# Nanobody variants against an Actinomycetes cupin

A valine in a short helical stretch of this Actinomycetes cupin lies where two loops of the nanobody, CDR2 and CDR3, meet the target. Nearby, the cupin's strands present a largely hydrophobic patch bordered by charged residues.

Target sequence, possibly one domain of the protein: MTIHSKSFDEPDERRTPDKTSVDVVKLPGASVARITFQPGWRWSECIRPVVGGDSCQVRHIGTILTGEMEVVHDDGSKARVVPGVAYIIEPGHDAWVVGDEPVVSLEFESHAAEIYAKG

Starting nanobody: QVQLVESGGGMVQPGGSLRLSCAASGFPISKYGMSWVRRAPGKGPEWVSVITYAKGTTSYADSVEGRFTISRDNAKNTLYLQMNSLKPEDTALYYCARLLDVITMELGYWGQGTQVTVSS

Predicted complex (target, then binder):
């Protein structure tokens, strides 16, 4: 079969880190996540207690569907990510939801998509 | 130079027990979430267990919950997996890894793995 599809409403895995909901769809050789971040979410407050380290070291590639996110890199550079943009966020950052609207994003497979932690 | 070295694998009969060790160097395991993952022959990696950074909360895949226990000794910089009531389905190459992300399932730094074989 050369065409594969699956709804995020029937995910292969679901995770709920603090103020976060993650729906993972697994496709042949790839994974895609739909992520919902609630207002008040910040990586250093919600995720760092699980994974540790001084800042997020994941390289993210994705797009935002709703809501807005602020990202600050260890080098002091800063960006607002808004609906309709594709983004790459390099390792060494913190991020937080802006305002009262939840952020919904899609993120695409990295090197270890099948290997993960449960928070 | 970050390094993780797994040990303690071997052959065991169903119902037996093994304790895996993961010696870390180049970083303190007390500063990171840590994980065990396994890869059965011909299959992709499967998450087994996590211990979180801040509170040391542990979690397990449904297939091993109640049988496996993750722990760490920060003084020895070593992560452990106690495996009890082993089943043939637990046969796999077991790796420890530093947890990088719980959202995108990314793990940083892997060991070479230690083989666990459960058979009669």
């Amino acid at each position: 079969m050369t065409i594969h599809s699956k709804s995020f409403d029937e995910p292969d895995e679901r995770r709920t880190p603090d103020k976060t909901s993650v729906d993972v769809v697994k496709l042949p050789g790839a994974s895609v996540a739909r992520i919902t971040f609630q207002p008040g979410w910040r990586w250093s407050e919600c995720i760092r207690p699980v994974v540790g380290g001084d800042s997020c070291q994941v390289r993210h590639i994705g797009t935002i569907l709703t809501g807005e996110m602020e990202v600050v890199h260890d080098d002091g550079s800063k960006a607002r990510v808004v609906p309709g943009v594709a983004y790459i966020i390099e390792p060494g950052h913190d991020a937080w939801v802006v305002g009262d609207e939840p952020v919904v994003s899609l993120e695409f497979e990295s090197h270890a998509a099948e290997i993960y932690a449960k928070g | 130079q970050v390094q993780l070295v797994e040990s303690g694998g071997g052959m065991v009969q169903p119902g037996g027990s093994l304790r895996l060790s993961c010696a870390a160097s180049g970083f303190p395991i007390s500063k990171y979430g840590m994980s065990w993952v396994r890869r059965a022959p011909g299959k992709g990696p499967e998450w087994v267990s996590v211990i979180t950074y801040a509170k040391g909360t542990t979690s397990y895949a449904d297939s091993v919950e109640g049988r496996f226990t993750i722990s760490r000794d920060n003084a020895k910089n070593t992560l452990y997996l106690q495996m009890n009531s082993l089943k043939p389905e637990d046969t796999a190459l077991y790796y420890c890894a530093r947890l990088l992300d719980v959202i995108t399932m990314e793990l940083g730094y892997w060991g070479q793995g230690t083989q666990v074989t459960v058979s009669s």

Every structure and binding outcome here comes from computation, not from experiment. Residues are numbered sequentially along each chain, without an antibody numbering scheme.

In the starting model, CDR1 and CDR2 form backbone hydrogen bonds with target P49, V50, V51 and G53. CDR3 places binder I103 against target T20, V22, I35, F37 and I47, while framework residues rest on target I115 and Y116. Mutations are always in the binder, and each variant is built on and compared with the incumbent, the best design so far.

1. V50→I ranks better and becomes the incumbent. This CDR2 position makes no lasting contact with the target as either valine or isoleucine, so the contacts do not explain the gain. The extra carbon may improve packing within the nanobody.

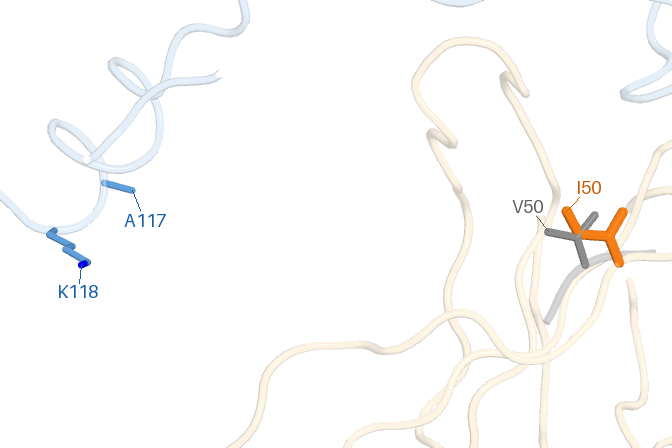
V50→I is shown with target A117 and K118, with the old side chain in gray, the new one in orange and target residues in blue. Here and below, any dashes link polar atoms that lie close in one sampled model; the discussion ignores those that don't recur across predictions.

2. T52→I underperforms in silico and is dropped. Both side chains lie against target V50 from CDR2, so the more hydrophobic residue gains no new partner. Threonine's smaller size or its hydroxyl may suit the loop better.

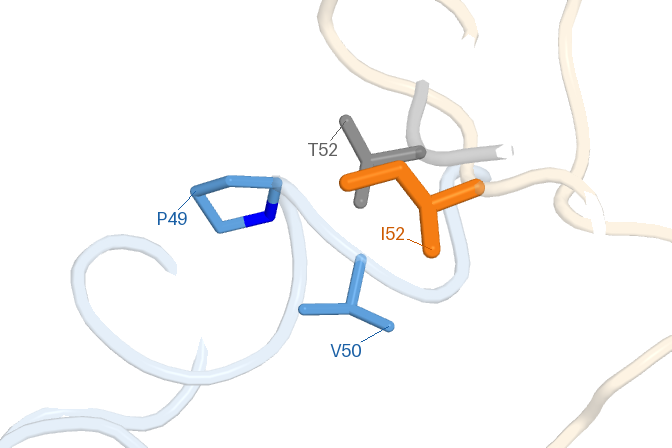
T52→I is shown with target P49 and V50.

3. K31→H leaves predicted affinity about the same, and lysine stays. This CDR1 residue bonds to target G53 from backbone to backbone, which either side chain allows. Elsewhere, binder E106 loses touch with target V58 at no evident cost.

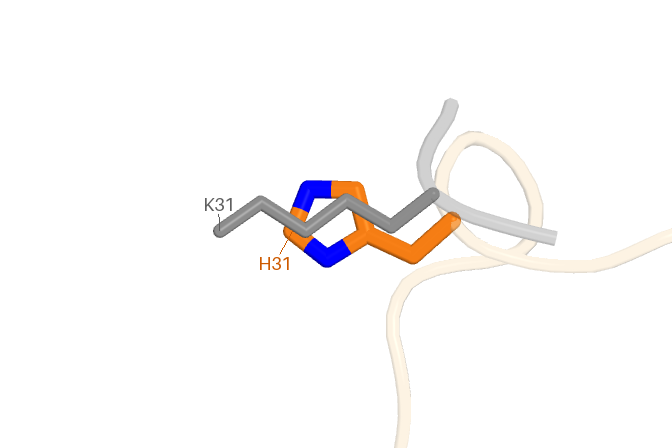
K31→H is shown with no target residue near enough to draw.

4. Y32→F ranks about level with the incumbent and is not kept. The CDR1 ring still rests on target G53 and now also reaches target G52. The tyrosine hydroxyl appears to contribute little against this glycine loop.

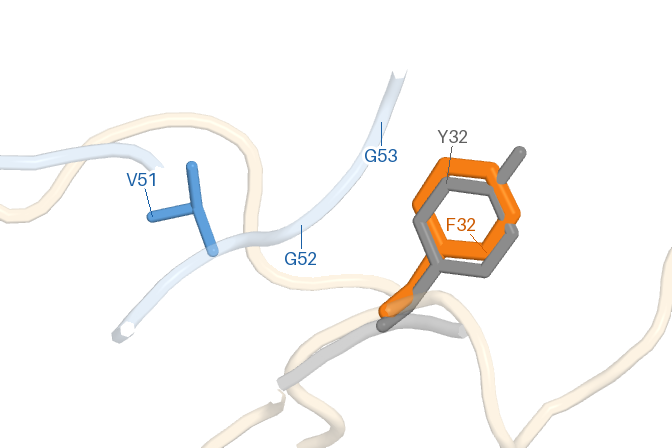
Y32→F is shown with target V51, G52 and G53.

5. A54→I/M105→D is predicted to weaken binding, and neither mutation is retained. In CDR2, isoleucine preserves alanine's packing and backbone hydrogen bond with target P49. In CDR3, methionine's packing against target R15 gives way to aspartate salt bridges with target R15 and K26, but the new carboxylate also sits near the like charge of target E13. The pose shifts: binder L100 gains target Q57 and V58, binder I103 loses target T20, and binder E106 loses target V58. Repulsion and the cost of stripping water from a charge may outweigh the salt bridges, although the pair does not separate the two mutations.

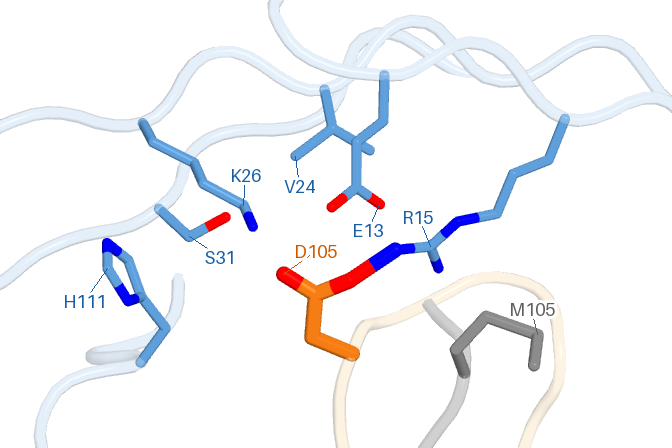
M105→D is shown with target residues including E13, R15 and K26.

6. Y53→F makes no clear difference to the ranking, so tyrosine remains. Either CDR2 ring lies against target P49 and G52, and the backbone hydrogen bonds to target P49 and V50 persist. Binder framework residues P45 and W110 pick up target Y116 without apparent benefit. This hydroxyl also seems dispensable.

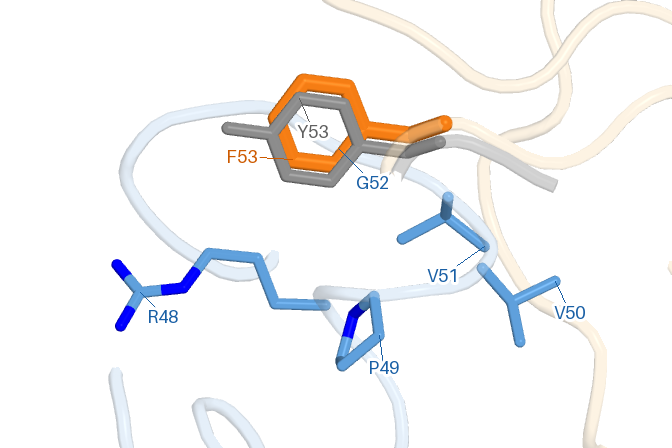
Y53→F is shown with the target stretch from R48 to G52.

7. With A54→K, predicted affinity is essentially unchanged, and the incumbent stands. Lysine makes the same backbone hydrogen bond and packing contact with target P49 as alanine. Its added length and charge find no partner, which suggests that the position works mainly through its backbone.

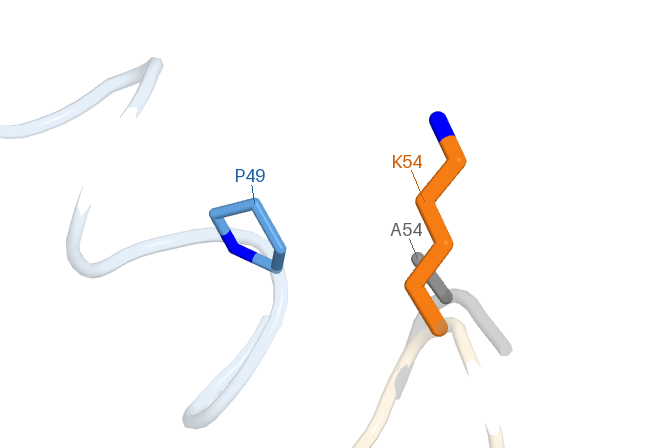
A54→K is shown with target P49.

8. V102→P performs about as well as the incumbent in silico and is not adopted here. Both CDR3 residues touch target I47 and V50, while proline exchanges target P17 for V51. One small nonpolar contact for another is plausibly an even trade.

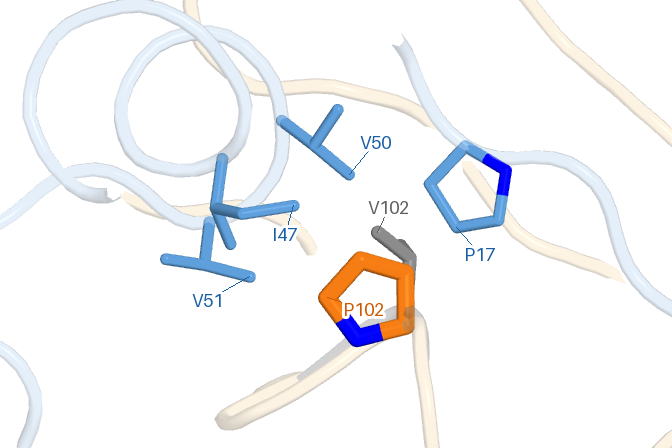
V102→P is shown with target P17, I47, V50 and V51.

9. E106→K is predicted to strengthen binding and is carried forward. The CDR3 side chain stays against target V58, and in a shifted pose lysine adds a hydrogen bond to the backbone of target R59. Lysine can donate to a backbone carbonyl, which a glutamate carboxylate cannot. A positive charge may also be more welcome near target E109.

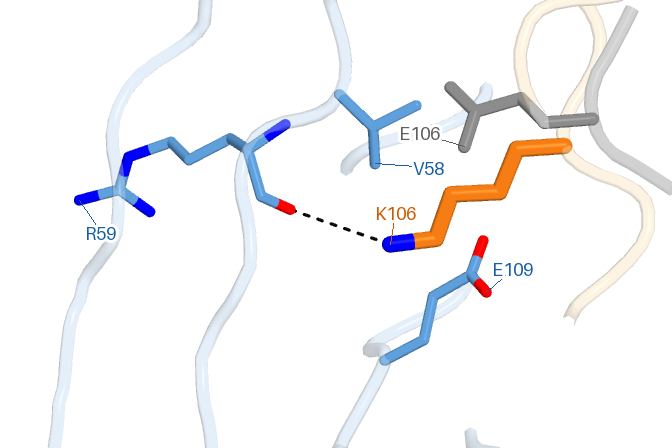
E106→K is shown with target V58, R59 and E109.

10. V102→P/L107→F outperforms the incumbent in silico, and both CDR3 mutations are kept. Proline holds on to target I47 and V50 but gives up target P17, which binder I103 now reaches. Phenylalanine only grazes target E114, where leucine had no persistent contact, and binder K31 loses its backbone bond to target G53. Proline alone is neutral in variant 8, which hints at a role for phenylalanine. However, that comparison uses an earlier incumbent and L107→F is never tested alone, so the gain belongs to the pair.

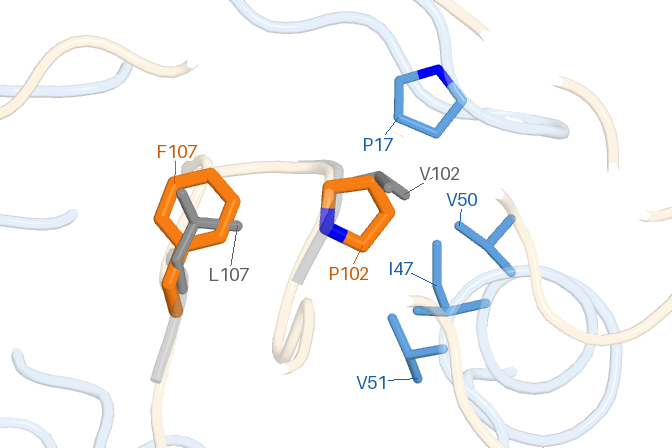
V102→P/L107→F is shown with target P17, I47, V50 and V51.

11. G33→R ranks far worse and is rejected. In the incumbent, this CDR1 glycine makes a backbone hydrogen bond with target V51. With arginine the complex cannot be modelled reliably, so its contacts are unknown. A likely reason is that the two backbones approach too closely to admit a long side chain.

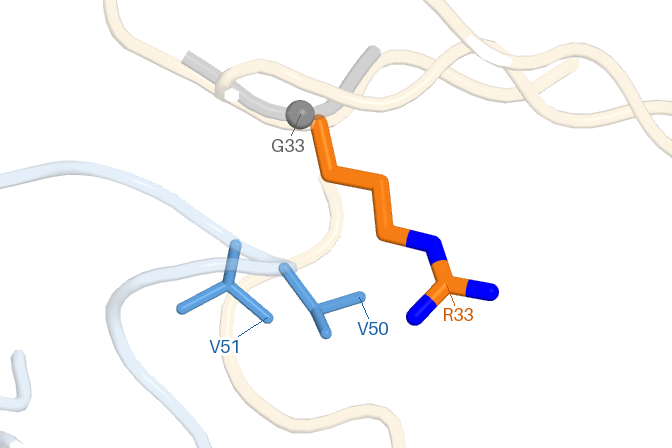
G33→R is shown with target V50 and V51.

12. Y109→F has little effect on predicted affinity and is left out. Tyrosine, at the end of CDR3, touches target G119, whereas phenylalanine has no consistent partner. Binder P102 meanwhile gains a backbone hydrogen bond to target R15. These changes may be minor, or they may cancel.

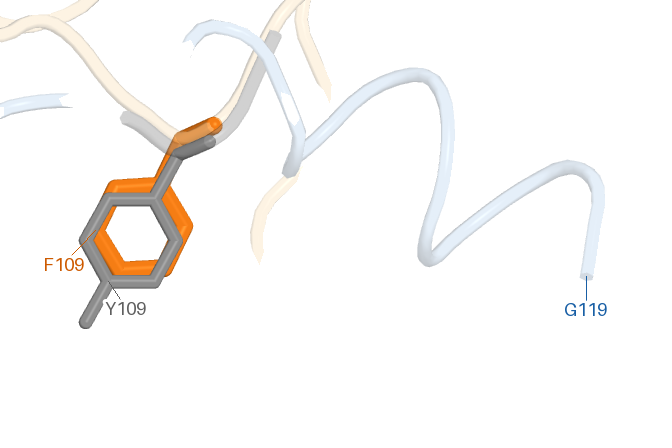
Y109→F is shown with target G119.

13. For Y53→R, predicted affinity is lower, so tyrosine stays. Arginine retains the packing against target P49 and G52 and the backbone bond to target V50, leaving no lost contact to account for the drop. Since phenylalanine is tolerated in variant 6, an aromatic ring probably fits this proline and glycine surface better than a flexible, charged chain.

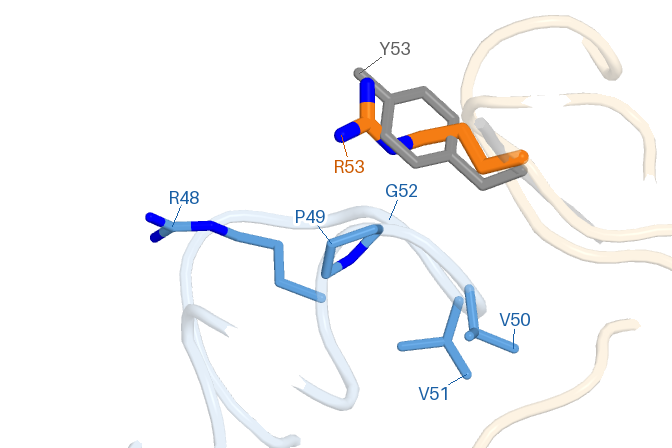
Y53→R is shown with the target stretch from R48 to G52.

14. K106→Y ranks worse, and the incumbent keeps its lysine. Tyrosine still meets target V58 and adds target H111, but it loses the contact with target E109 and the hydrogen bond to the backbone of target R59. Glutamate, lysine and tyrosine all reach target V58, so lysine's advantage over both probably lies in its positively charged tip.

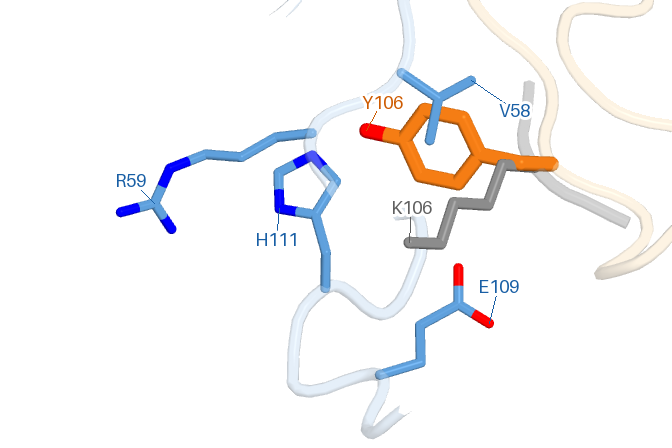
K106→Y is shown with target V58, R59, E109 and H111.

15. L99→F gives higher predicted affinity and joins the incumbent. Leucine touches only target V51, whereas the larger CDR3 ring spans target V50 and V51. Binder K31 regains its backbone bond to target G53, and binder D101 and P102 pick up target V58 and P17, respectively. Fuller coverage of the two valines may help seat the surrounding loops.

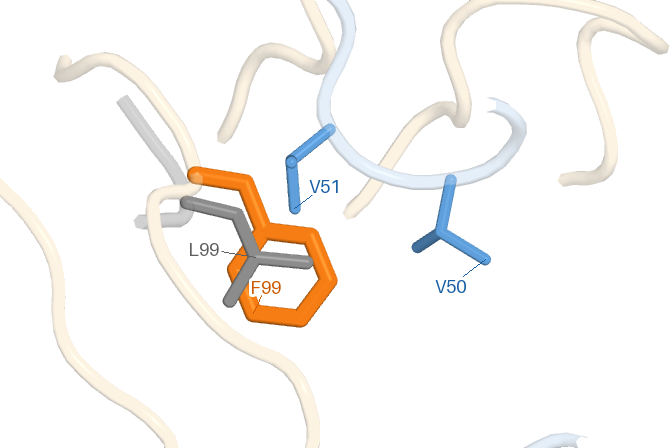
L99→F is shown with target V50 and V51.

16. G33→K underperforms by a wide margin in silico and is discarded. Glycine supports the backbone bond to target V51, while lysine yields no trustworthy model of the complex. Together with variant 11, this suggests that long, positive side chains do not fit here, though bulk, charge and backbone shape cannot be told apart as causes.

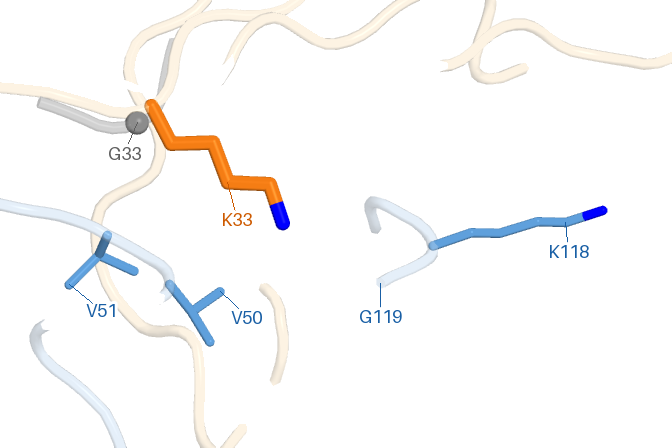
G33→K is shown with target V50, V51, K118 and G119.

17. L100→D/I103→L is predicted to weaken binding, and the incumbent is unchanged. Binder position 100 only brushes target V51 and V58 with either side chain. Leucine at 103 keeps the backbone bond to target R15 and most of the hydrophobic patch, but trades target I35 for P17. Binder F99 also loses target V51, and binder P102 loses target P17. A charge beside two valines, the altered branching at 103, or both could be unsettling CDR3.

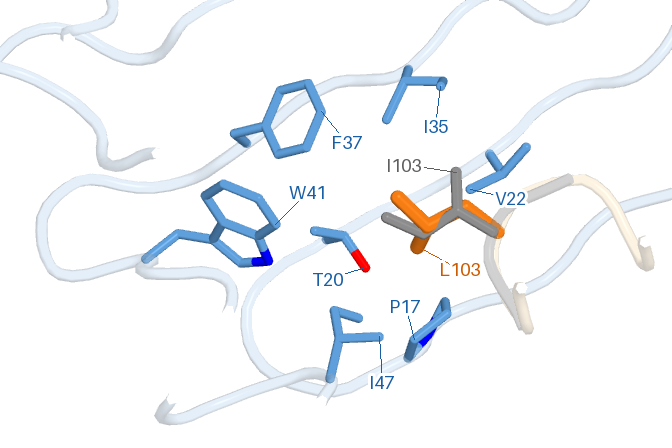
I103→L is shown with target residues including P17, V22, I35, F37 and I47.

The best design overall is variant 15, which carries V50→I/L99→F/V102→P/E106→K/L107→F. It ranks far better than the start, and its interface is predicted with confidence.

Final nanobody: QVQLVESGGGMVQPGGSLRLSCAASGFPISKYGMSWVRRAPGKGPEWVSIITYAKGTTSYADSVEGRFTISRDNAKNTLYLQMNSLKPEDTALYYCARFLDPITMKFGYWGQGTQVTVSS

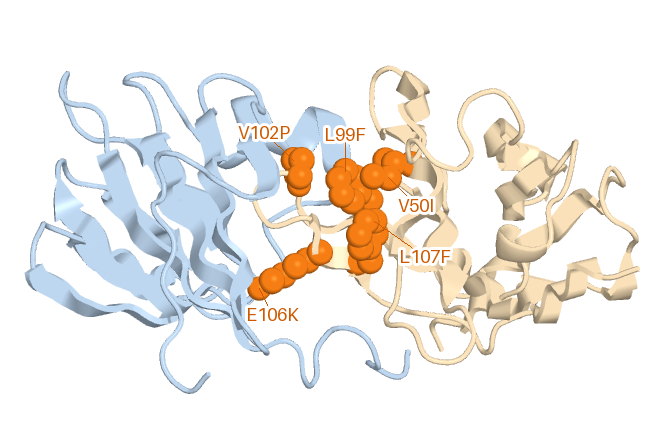
The final complex is shown with the target in pale blue, the binder in pale orange and the side chains that differ from the start as orange spheres.

Against this target, the predictions favor a binder that follows the backbone of target P49 to G53 closely, with hydrogen bonds from binder positions 31, 33, 53 and 54. In that part of the binder they prefer glycine at 33, threonine over isoleucine at 52, and an aromatic ring at 53. Binder positions 31, 32, 54 and 109 tolerate the single mutations tried, and isoleucine is preferred to valine at binder position 50 despite making no lasting target contact.

In CDR3, the predictions favor phenylalanine at 99 over target V50 and V51, a compact nonpolar residue at 102, and lysine at 106 beside target V58. Proline at 102 ranks best in company with phenylalanine at 107. The best model also keeps binder I103 in the hydrophobic patch around target F37, and binder M105 against target R15.

The predictions weigh most heavily against long, positive side chains at binder position 33. They also disfavor arginine at 53 and glutamate or tyrosine at 106. Aspartate at 100 or 105, leucine at 103 and isoleucine at 54 call for caution, although each appears only within a lower-ranking pair.